Target, the exodeoxyribonuclease 7 small subunit from Dialister: MMEKKFEDCMEELSSVVSQLQKEETPLEEMLVQYKKGTEAAMACLTILKETERDIHDISVEIEKLIQQGEETRDKRNNGK

Starting antibody Fv: VH: EVQLVESGGGLVQPGGSLRLSCAASGYTISDYAMHWVRQAPGKGLEWVGYNSLYYSVTNYNEKFKGRFTISSDKSKNTAYLQMNSLRAEDTAVYYCSRLEFGFIFDYWGQGTLVTVSS VL: DIQMTQSPSSLSASVGDRVTITCRASQAITSFLAWYQQKPGKAPKLLIYSASTLQTGVPSRFSGSGSGTDFTLTISSLQPEDFATYYCQEILYGTSTFGQGTKVEIK

Modelled complex:
């Protein structure tokens, strides 16, 4: 049960990060994906703490999520 | 328009129990994790815990484990904080807040006051 | 669990002053840090997230810096509406921790 939850949320986090790295994704869709990624990351971190798994790999994905979110907000604020 | 409204606060004796509600409108509660934060009079902010309905995950500040239970009811679009074995130091304003992208709390309710006193 | 220590606990300042508040985490949190402003009787208001990113609508006199364990909030020229209590907050490892707060008072 707990391992299936972790794999499900990690899979969603990875999918969100992949989607956010595509340049052709519309801005409103990027914002939805970034919101989904935040929820997935929080859930993954909660489960990792309970199971004492190594957090190194998820930290890398979270850093990518944060950077893509900052770029998305910069696009919205700059503009158009 | 996203709104969060806490309710259920009041006066309760030490050892008593109380359930707080956080009614959400403008979005579906299962789409975002709901966090609880409290503030004792004249003191700082203290994170209580959270629940994610979508991922079926709940976590607590260790200080409250065993006494507090966080849950949500999708059909009522409402989050709950069940507090048991209350103590004087649990006197505080209790807020709910929705976790936003970027790991932040941008929407807060107005808070509900819990007073634990004999 | 992560401990967040703010410095100073309070300070007195005049309008126009440069104010610096620090926050130290007991272990590395990278840039997973936010700053909030709170006035009496009100819910906290987000100022800065991801350590240095200014929230929409927040005046540019507010800035944040730092990473890892040491973080700073700066108000470059204090205004009358900035007298409030400021909190740092981390959210990492499935929990969240606020600093104890820094009260900024008029001199």

The site was a helical surface of the target, with the heavy chain (HC) over K5 to E12 and Y34 to I47, and the light chain (LC) mainly over I55 to R73. Binder residues below carry HC or LC, and unprefixed residues are the target's. Numbering is sequential along each chain. Every structure and change in binding described here was predicted, and none was measured.

Round 1 tried HC Y32->R + HC Y50->N + HC F101->L. In CDR-H1, HC Y32 lay against K35 and hydrogen-bonded to it. In CDR-H2, HC Y50 rested on M42 and bonded to its backbone and to T46. In CDR-H3, HC F101 touched L31, Y34, K35 and R73. With these replacements, the target was predicted to be held more weakly, and the starting design remained the incumbent. No reliable pose emerged. Losing the aromatic rings or putting a positive charge beside K35 could each have contributed.

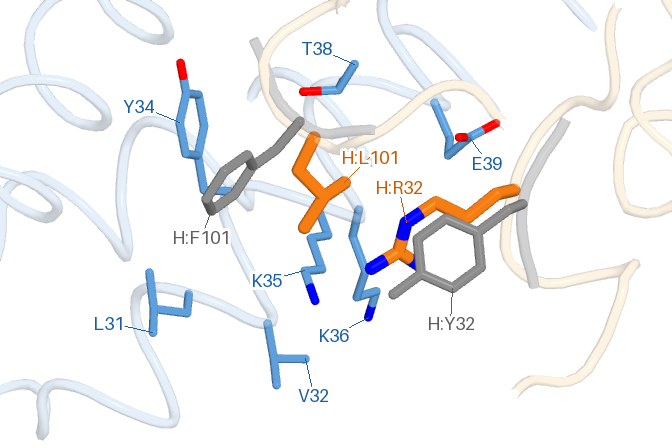
HC F101->L and HC Y32->R overlaid on the earlier pose near target L31, Y34 and K35, with old side chains gray, new ones orange and target residues blue. Throughout, dashed lines are the polar contacts of just the one model drawn; some don't hold up in repeat predictions, and the text doesn't count them.

Round 2 tried HC A33->K in CDR-H1, where alanine hydrogen-bonded to E39 through its backbone. Against the target, the lysine form was predicted to perform worse than the incumbent and was dropped. The complex could not be modelled with confidence. Although its charge complements E39, lysine may have been too long for a spot where the backbone already met the target.

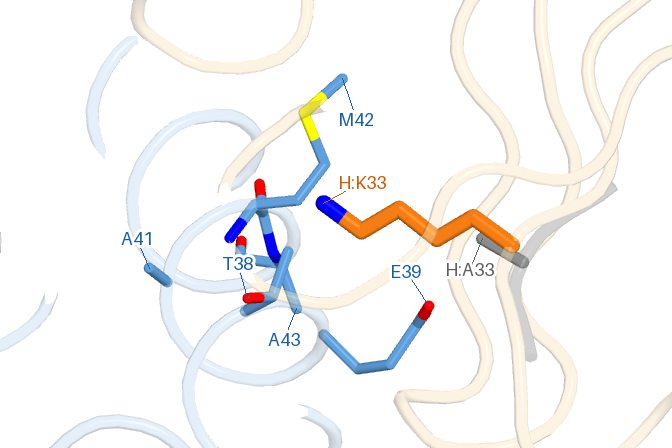
HC A33->K overlaid on the earlier pose near target T38, E39 and M42.

Round 3 tried HC Y55->N in CDR-H2. The tyrosine covered C9, E39, A40 and A43 and hydrogen-bonded to E12. The predicted complex was looser than the incumbent's, so tyrosine stayed. The variant had no dependable pose, perhaps because a short polar amide cannot cover this largely nonpolar patch as a ring does.

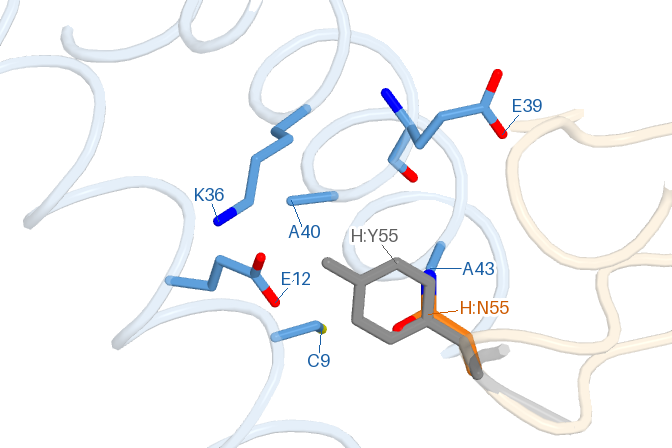
HC Y55->N overlaid on the earlier pose near target C9, E12, A40 and A43.

Round 4 tried HC A33->S, again at the alanine whose backbone bonded to E39. The replacement boosted predicted affinity, and the variant became the incumbent. Serine kept the backbone bond and added a side-chain hydrogen bond to E39, while LC T95 came into contact with K49. A hydroxyl probably suited this position because it could reach the carboxylate with very little added bulk.

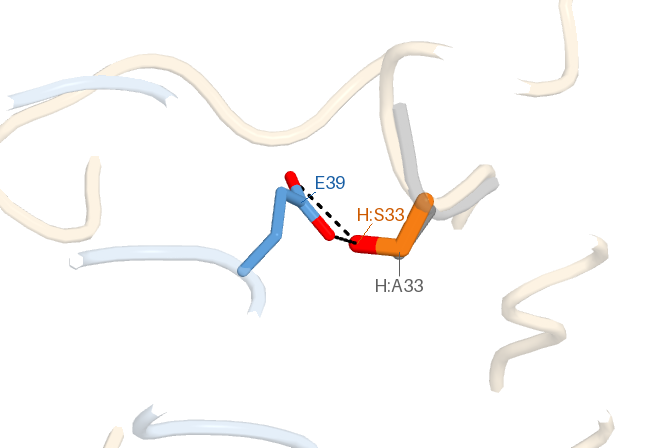
HC A33->S beside target E39.

Round 5 tried HC L99->Y + HC I104->L + LC S50->L. In CDR-H3, HC L99 sat against T38 and M42, and HC I104 only grazed R73. In CDR-L2, LC S50 hydrogen-bonded to E70. Following these replacements, the binder was predicted to bind far more weakly, and none was kept. No trustworthy pose was found. Tyrosine may have crowded T38 and M42, but its effect could not be separated from the others.

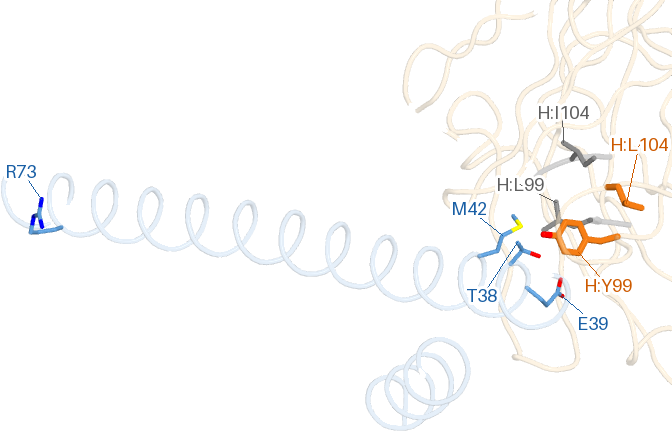
HC L99->Y and HC I104->L with target T38, M42 and R73.

Round 6 tried HC Y32->L + HC Y50->D, changing the tyrosines that touched and hydrogen-bonded to K35 and to M42, respectively, the latter also bonding to T46. Predicted binding trailed far behind that of the incumbent, which stood. The variant's position on the target was uncertain. Leucine has no side-chain hydrogen-bonding group, and aspartate would put a charge against nonpolar M42, so either could have been costly.

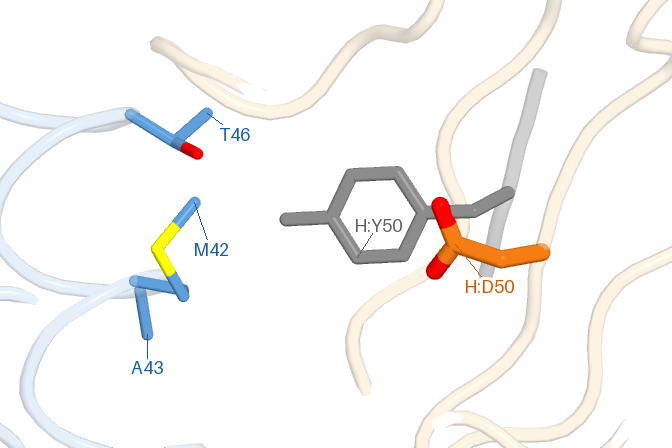
HC Y50->D with target M42, A43 and T46.

Round 7 tried LC S50->R, at the serine bonded to E70. With arginine there, the target was expected to be held about equally tightly, and the incumbent was retained. Arginine formed no lasting contact, despite the opposite charge on E70, and LC Y49 and LC Q55 lost their hydrogen bonds to R73. These polar contacts apparently contributed little overall.

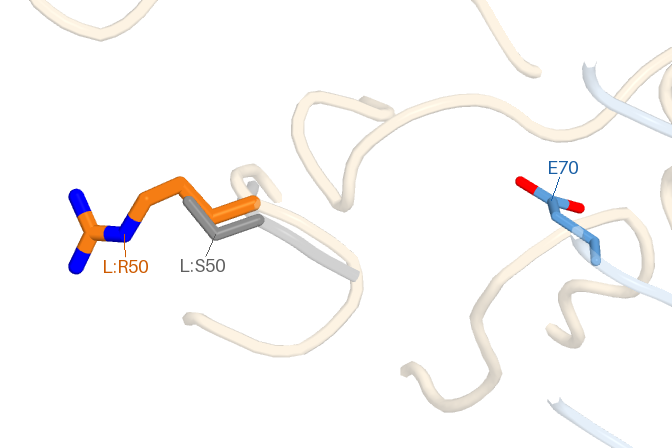
LC S50->R near target E70.

Round 8 tried HC F101->Y. In the incumbent, the phenylalanine lay against Y34 and R73. The tyrosine form performed better in the prediction and took over as incumbent. Its ring touched L31 and K35 as well as Y34 and R73, its backbone bonded to R73, and its side chain bonded to R76, although LC Q55 lost its bond to R73. The hydroxyl likely made use of the basic residues bordering this patch while the ring preserved the packing.

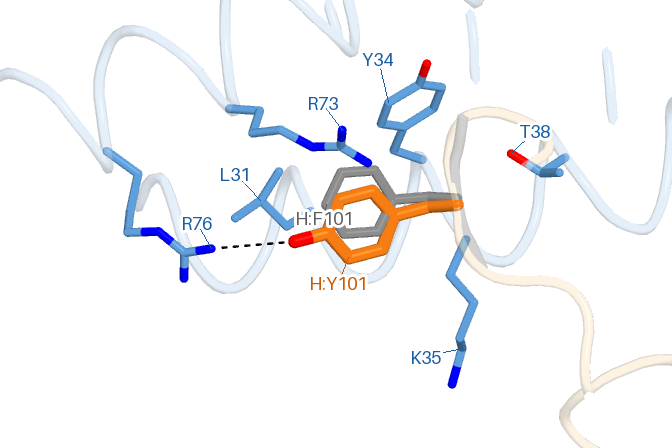
HC F101->Y among target L31, Y34, K35, R73 and R76.

Round 9 tried HC Y50->W, at the tyrosine that rested on M42 and bonded to its backbone and to T46. The complex bearing tryptophan was predicted to be looser than the incumbent's and was set aside. The indole touched M42 and A43 but made neither hydrogen bond. This suggested that the position needed a well-placed hydroxyl as well as an aromatic surface.

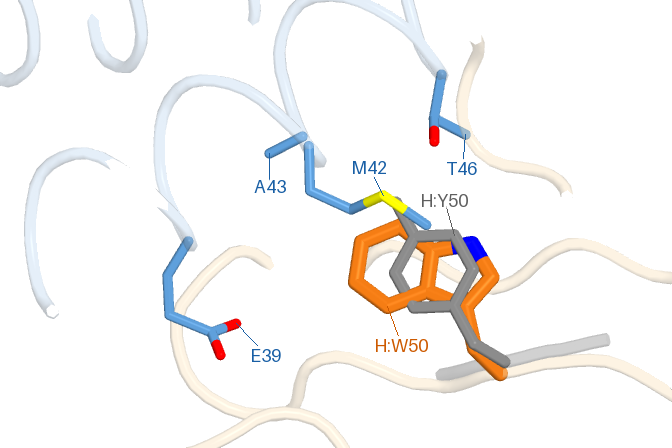
HC Y50->W with target M42, A43 and T46.

Round 10 tried HC Y55->F + LC Y49->T. HC Y55 contacted C9, E12, E39, A40 and A43, with a hydrogen bond to E12. The framework residue LC Y49 lay against E70 and R73 and bonded to R73. Together the replacements raised predicted affinity, and both were carried forward. HC F55 still covered C9, E39, A40 and A43, LC T49 still touched R73, and LC T56 gained a hydrogen bond to N77. Neither tyrosine hydroxyl seemed essential, though the gain could not be assigned to either replacement.

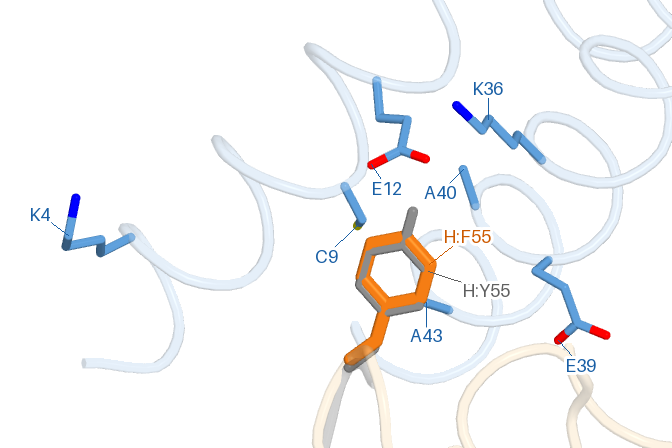
HC Y55->F with target C9, E12, E39, A40 and A43.

Round 11 tried HC F103->G in CDR-H3, where the ring bridged T38, A41 and M42 on one helical stretch and L65 and I66 on another. Afterwards the modelled binder bound more weakly, so phenylalanine was kept. Glycine only brushed T38. New contacts from HC Y54 and HC F55 to E12 and from LC T30 to I62 did not compensate, presumably because a hydrophobic hollow was left empty.

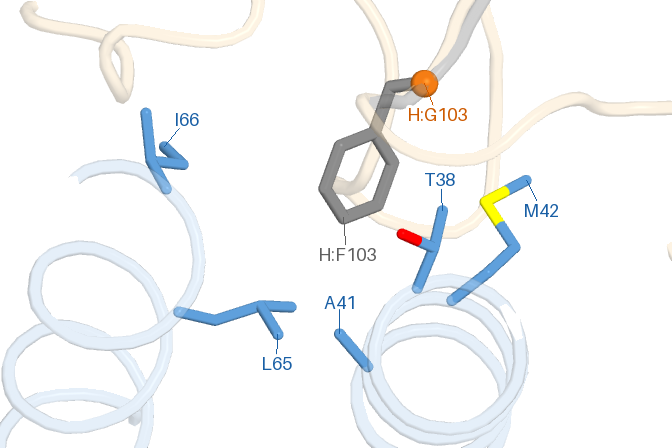
HC F103->G with target T38, A41, M42, L65 and I66.

Round 12 tried HC V57->L + HC Y101->E + LC L92->Y. In CDR-H2, HC V57 touched A43 and I47. HC Y101 lay against L31, Y34, K35 and R73 and bonded to R76, while LC L92 in CDR-L3 had no consistent contact. Predicted binding surpassed that of the incumbent, and the variant replaced it.

HC L57 now also reached K5 and T46. HC E101 kept contact with Y34 and K35 and formed a salt bridge and a backbone hydrogen bond with R73. LC Y92 lightly touched L45, I55, H56, S59 and I62. Elsewhere, the HC F55 backbone gained a bond to K5, and HC Y50 lost its bond to the M42 backbone. Wider packing and charge pairing were both plausible reasons, but no replacement was tested alone.

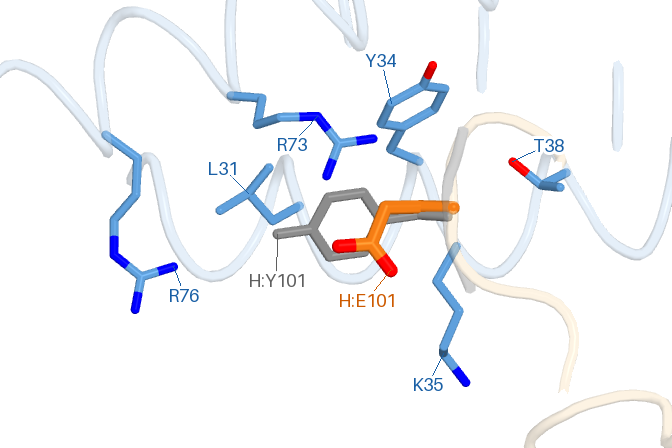
HC Y101->E with target Y34, K35, R73 and R76.

Round 13 tried HC L99->V, at the leucine against T38 and M42. With valine, the target was predicted to be held less tightly, and the incumbent stayed. Valine touched only M42, and HC F103 gained contact with M42 while losing L65. The shorter side chain probably underfilled the space and let its neighbor shift.

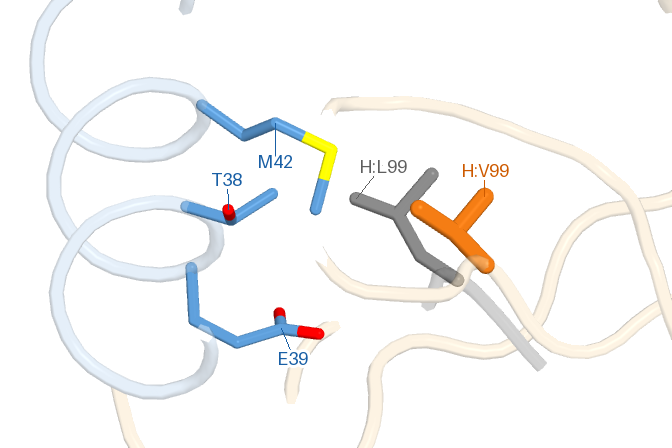
HC L99->V with target T38, E39 and M42.

Round 14 tried HC L99->H + HC G102->T + HC F103->Y, all in CDR-H3. HC L99 touched T38 and M42, the HC G102 backbone bonded to T38, and HC F103 contacted T38, A41, L65 and I66. This form was computed to perform far worse than the incumbent and was discarded. It yielded no credible pose. Each replacement added polarity to a closely fitted loop, and threonine may also have strained the backbone, but their shares were unresolved.

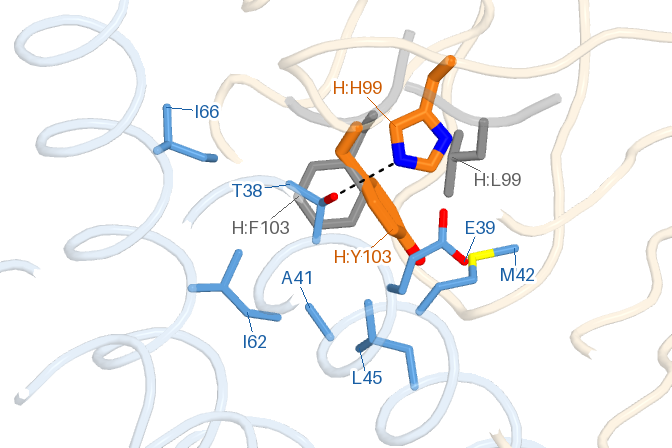
HC F103->Y and HC L99->H with target T38, A41, M42 and I66.

Round 15 tried HC S33->G, where serine bonded to E39 through both backbone and side chain. The complex with glycine was modelled as looser, so serine remained. Only the backbone bond survived. HC Y50 also lost its bond to T46, and HC F103 traded L65 for M42. Like round 4, this pointed to a real contribution from the serine hydroxyl in the predictions.

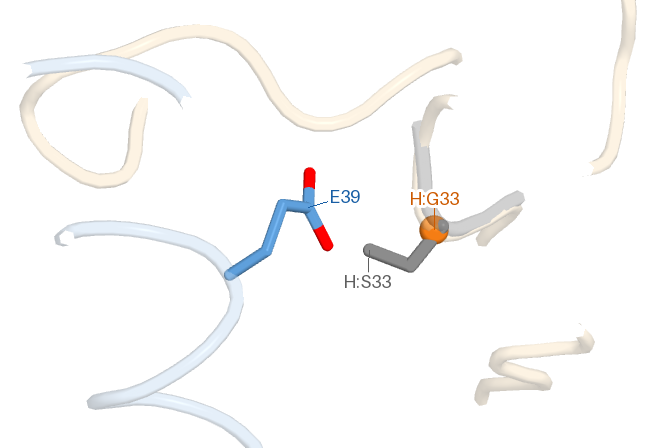
HC S33->G beside target E39.

Round 16 tried HC S33->N + HC F55->L. HC S33 was hydrogen-bonded to E39, and HC F55 covered C9, E39, A40 and A43, with a backbone bond to K5. The pair severely compromised predicted affinity and was not adopted. No convincing pose was obtained. Asparagine may have been too bulky beside E39, or leucine a poor substitute for a flat ring, or both.

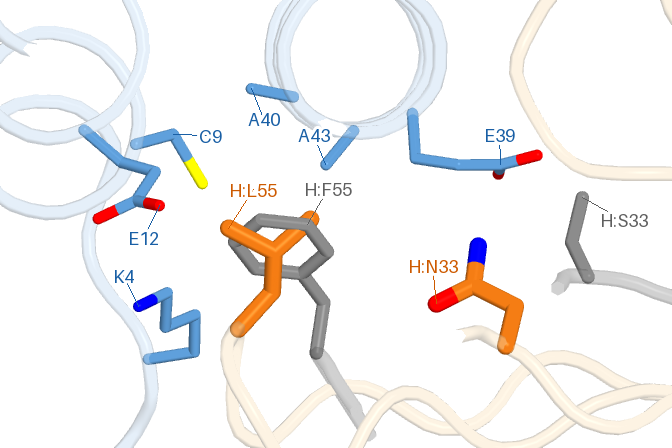
HC F55->L and HC S33->N with target C9, E39, A40 and A43.

Round 17 tried LC F32->L in CDR-L1, where the ring touched I66. Following the replacement, the binder was predicted to bind about as strongly as before, and the incumbent was left unchanged. Leucine also rested on I66, and HC F103 picked up M42. An aliphatic side chain seemed sufficient for this hydrophobic contact.

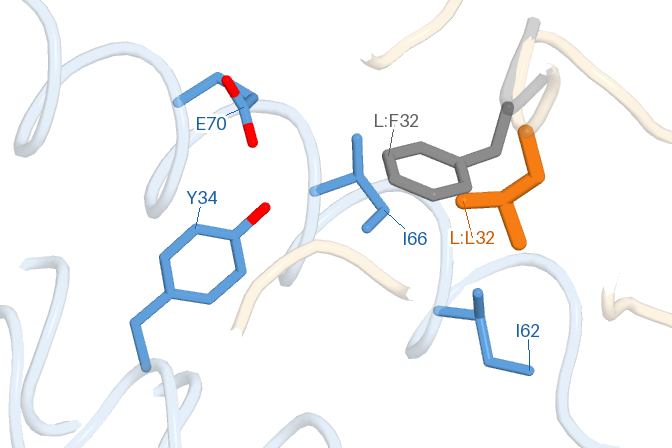
LC F32->L with target I62, I66 and E70.

Round 18 tried HC F55->E + HC F103->Q + LC F32->E. HC F55 covered C9, E39, A40 and A43 and bonded to K5 through its backbone. HC F103 contacted T38, A41, L65 and I66, and LC F32 also touched I66. Computed binding fell far short of the incumbent's, and the variant was dropped. Its pose could not be established. Polar groups had replaced rings on nonpolar patches, and the glutamates may have been repelled by nearby E12, E39 or E70.

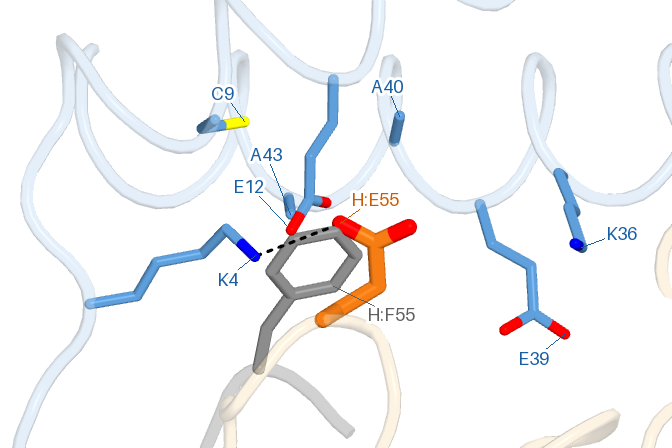
HC F55->E with target C9, E12, E39, A40 and A43.

The best design overall came from round 12. It had a confidently modelled interface and was predicted to bind far better than the start, from which it differed by HC A33->S + HC Y55->F + HC V57->L + HC F101->E + LC Y49->T + LC L92->Y.

Final Fv: VH: EVQLVESGGGLVQPGGSLRLSCAASGYTISDYSMHWVRQAPGKGLEWVGYNSLYFSLTNYNEKFKGRFTISSDKSKNTAYLQMNSLRAEDTAVYYCSRLEEGFIFDYWGQGTLVTVSS VL: DIQMTQSPSSLSASVGDRVTITCRASQAITSFLAWYQQKPGKAPKLLITSASTLQTGVPSRFSGSGSGTDFTLTISSLQPEDFATYYCQEIYYGTSTFGQGTKVEIK

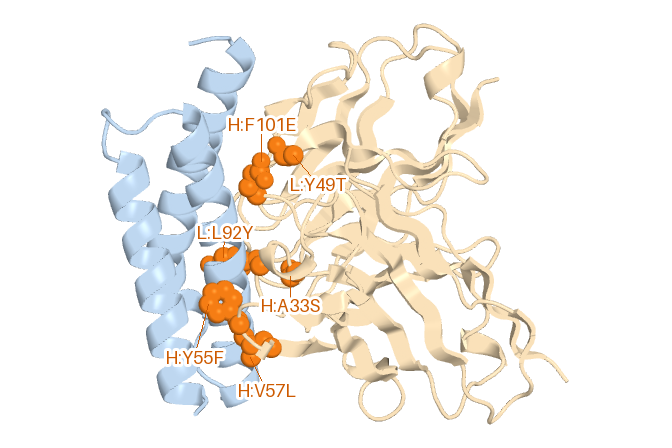
The whole final complex, with the target pale blue, the binder pale orange and side chains that differ from the start as orange spheres.

The predictions favored a binder that covered the nonpolar surface around T38 to A43 with closely fitting heavy-chain residues. They preferred an aromatic ring at HC 55 over C9, A40 and A43, leucine at HC 99 against T38 and M42, and phenylalanine at HC 103 reaching L65 and I66. Among polar contacts, they favored a small hydroxyl at HC 33 for E39 and tyrosine at HC 50 for M42 and T46. HC 101 did well with a partner for the target's arginines, either tyrosine or glutamate, although glutamate was tested only together with HC L57 and LC Y92.

The light chain appeared more tolerant, accepting leucine at LC 32 and arginine at LC 50 with little predicted change. The predictions argued against shrinking HC 55, 99 or 103, placing charged or amide side chains on the nonpolar patches, putting a long side chain at HC 33, and giving up the hydroxyl at HC 33 or HC 50.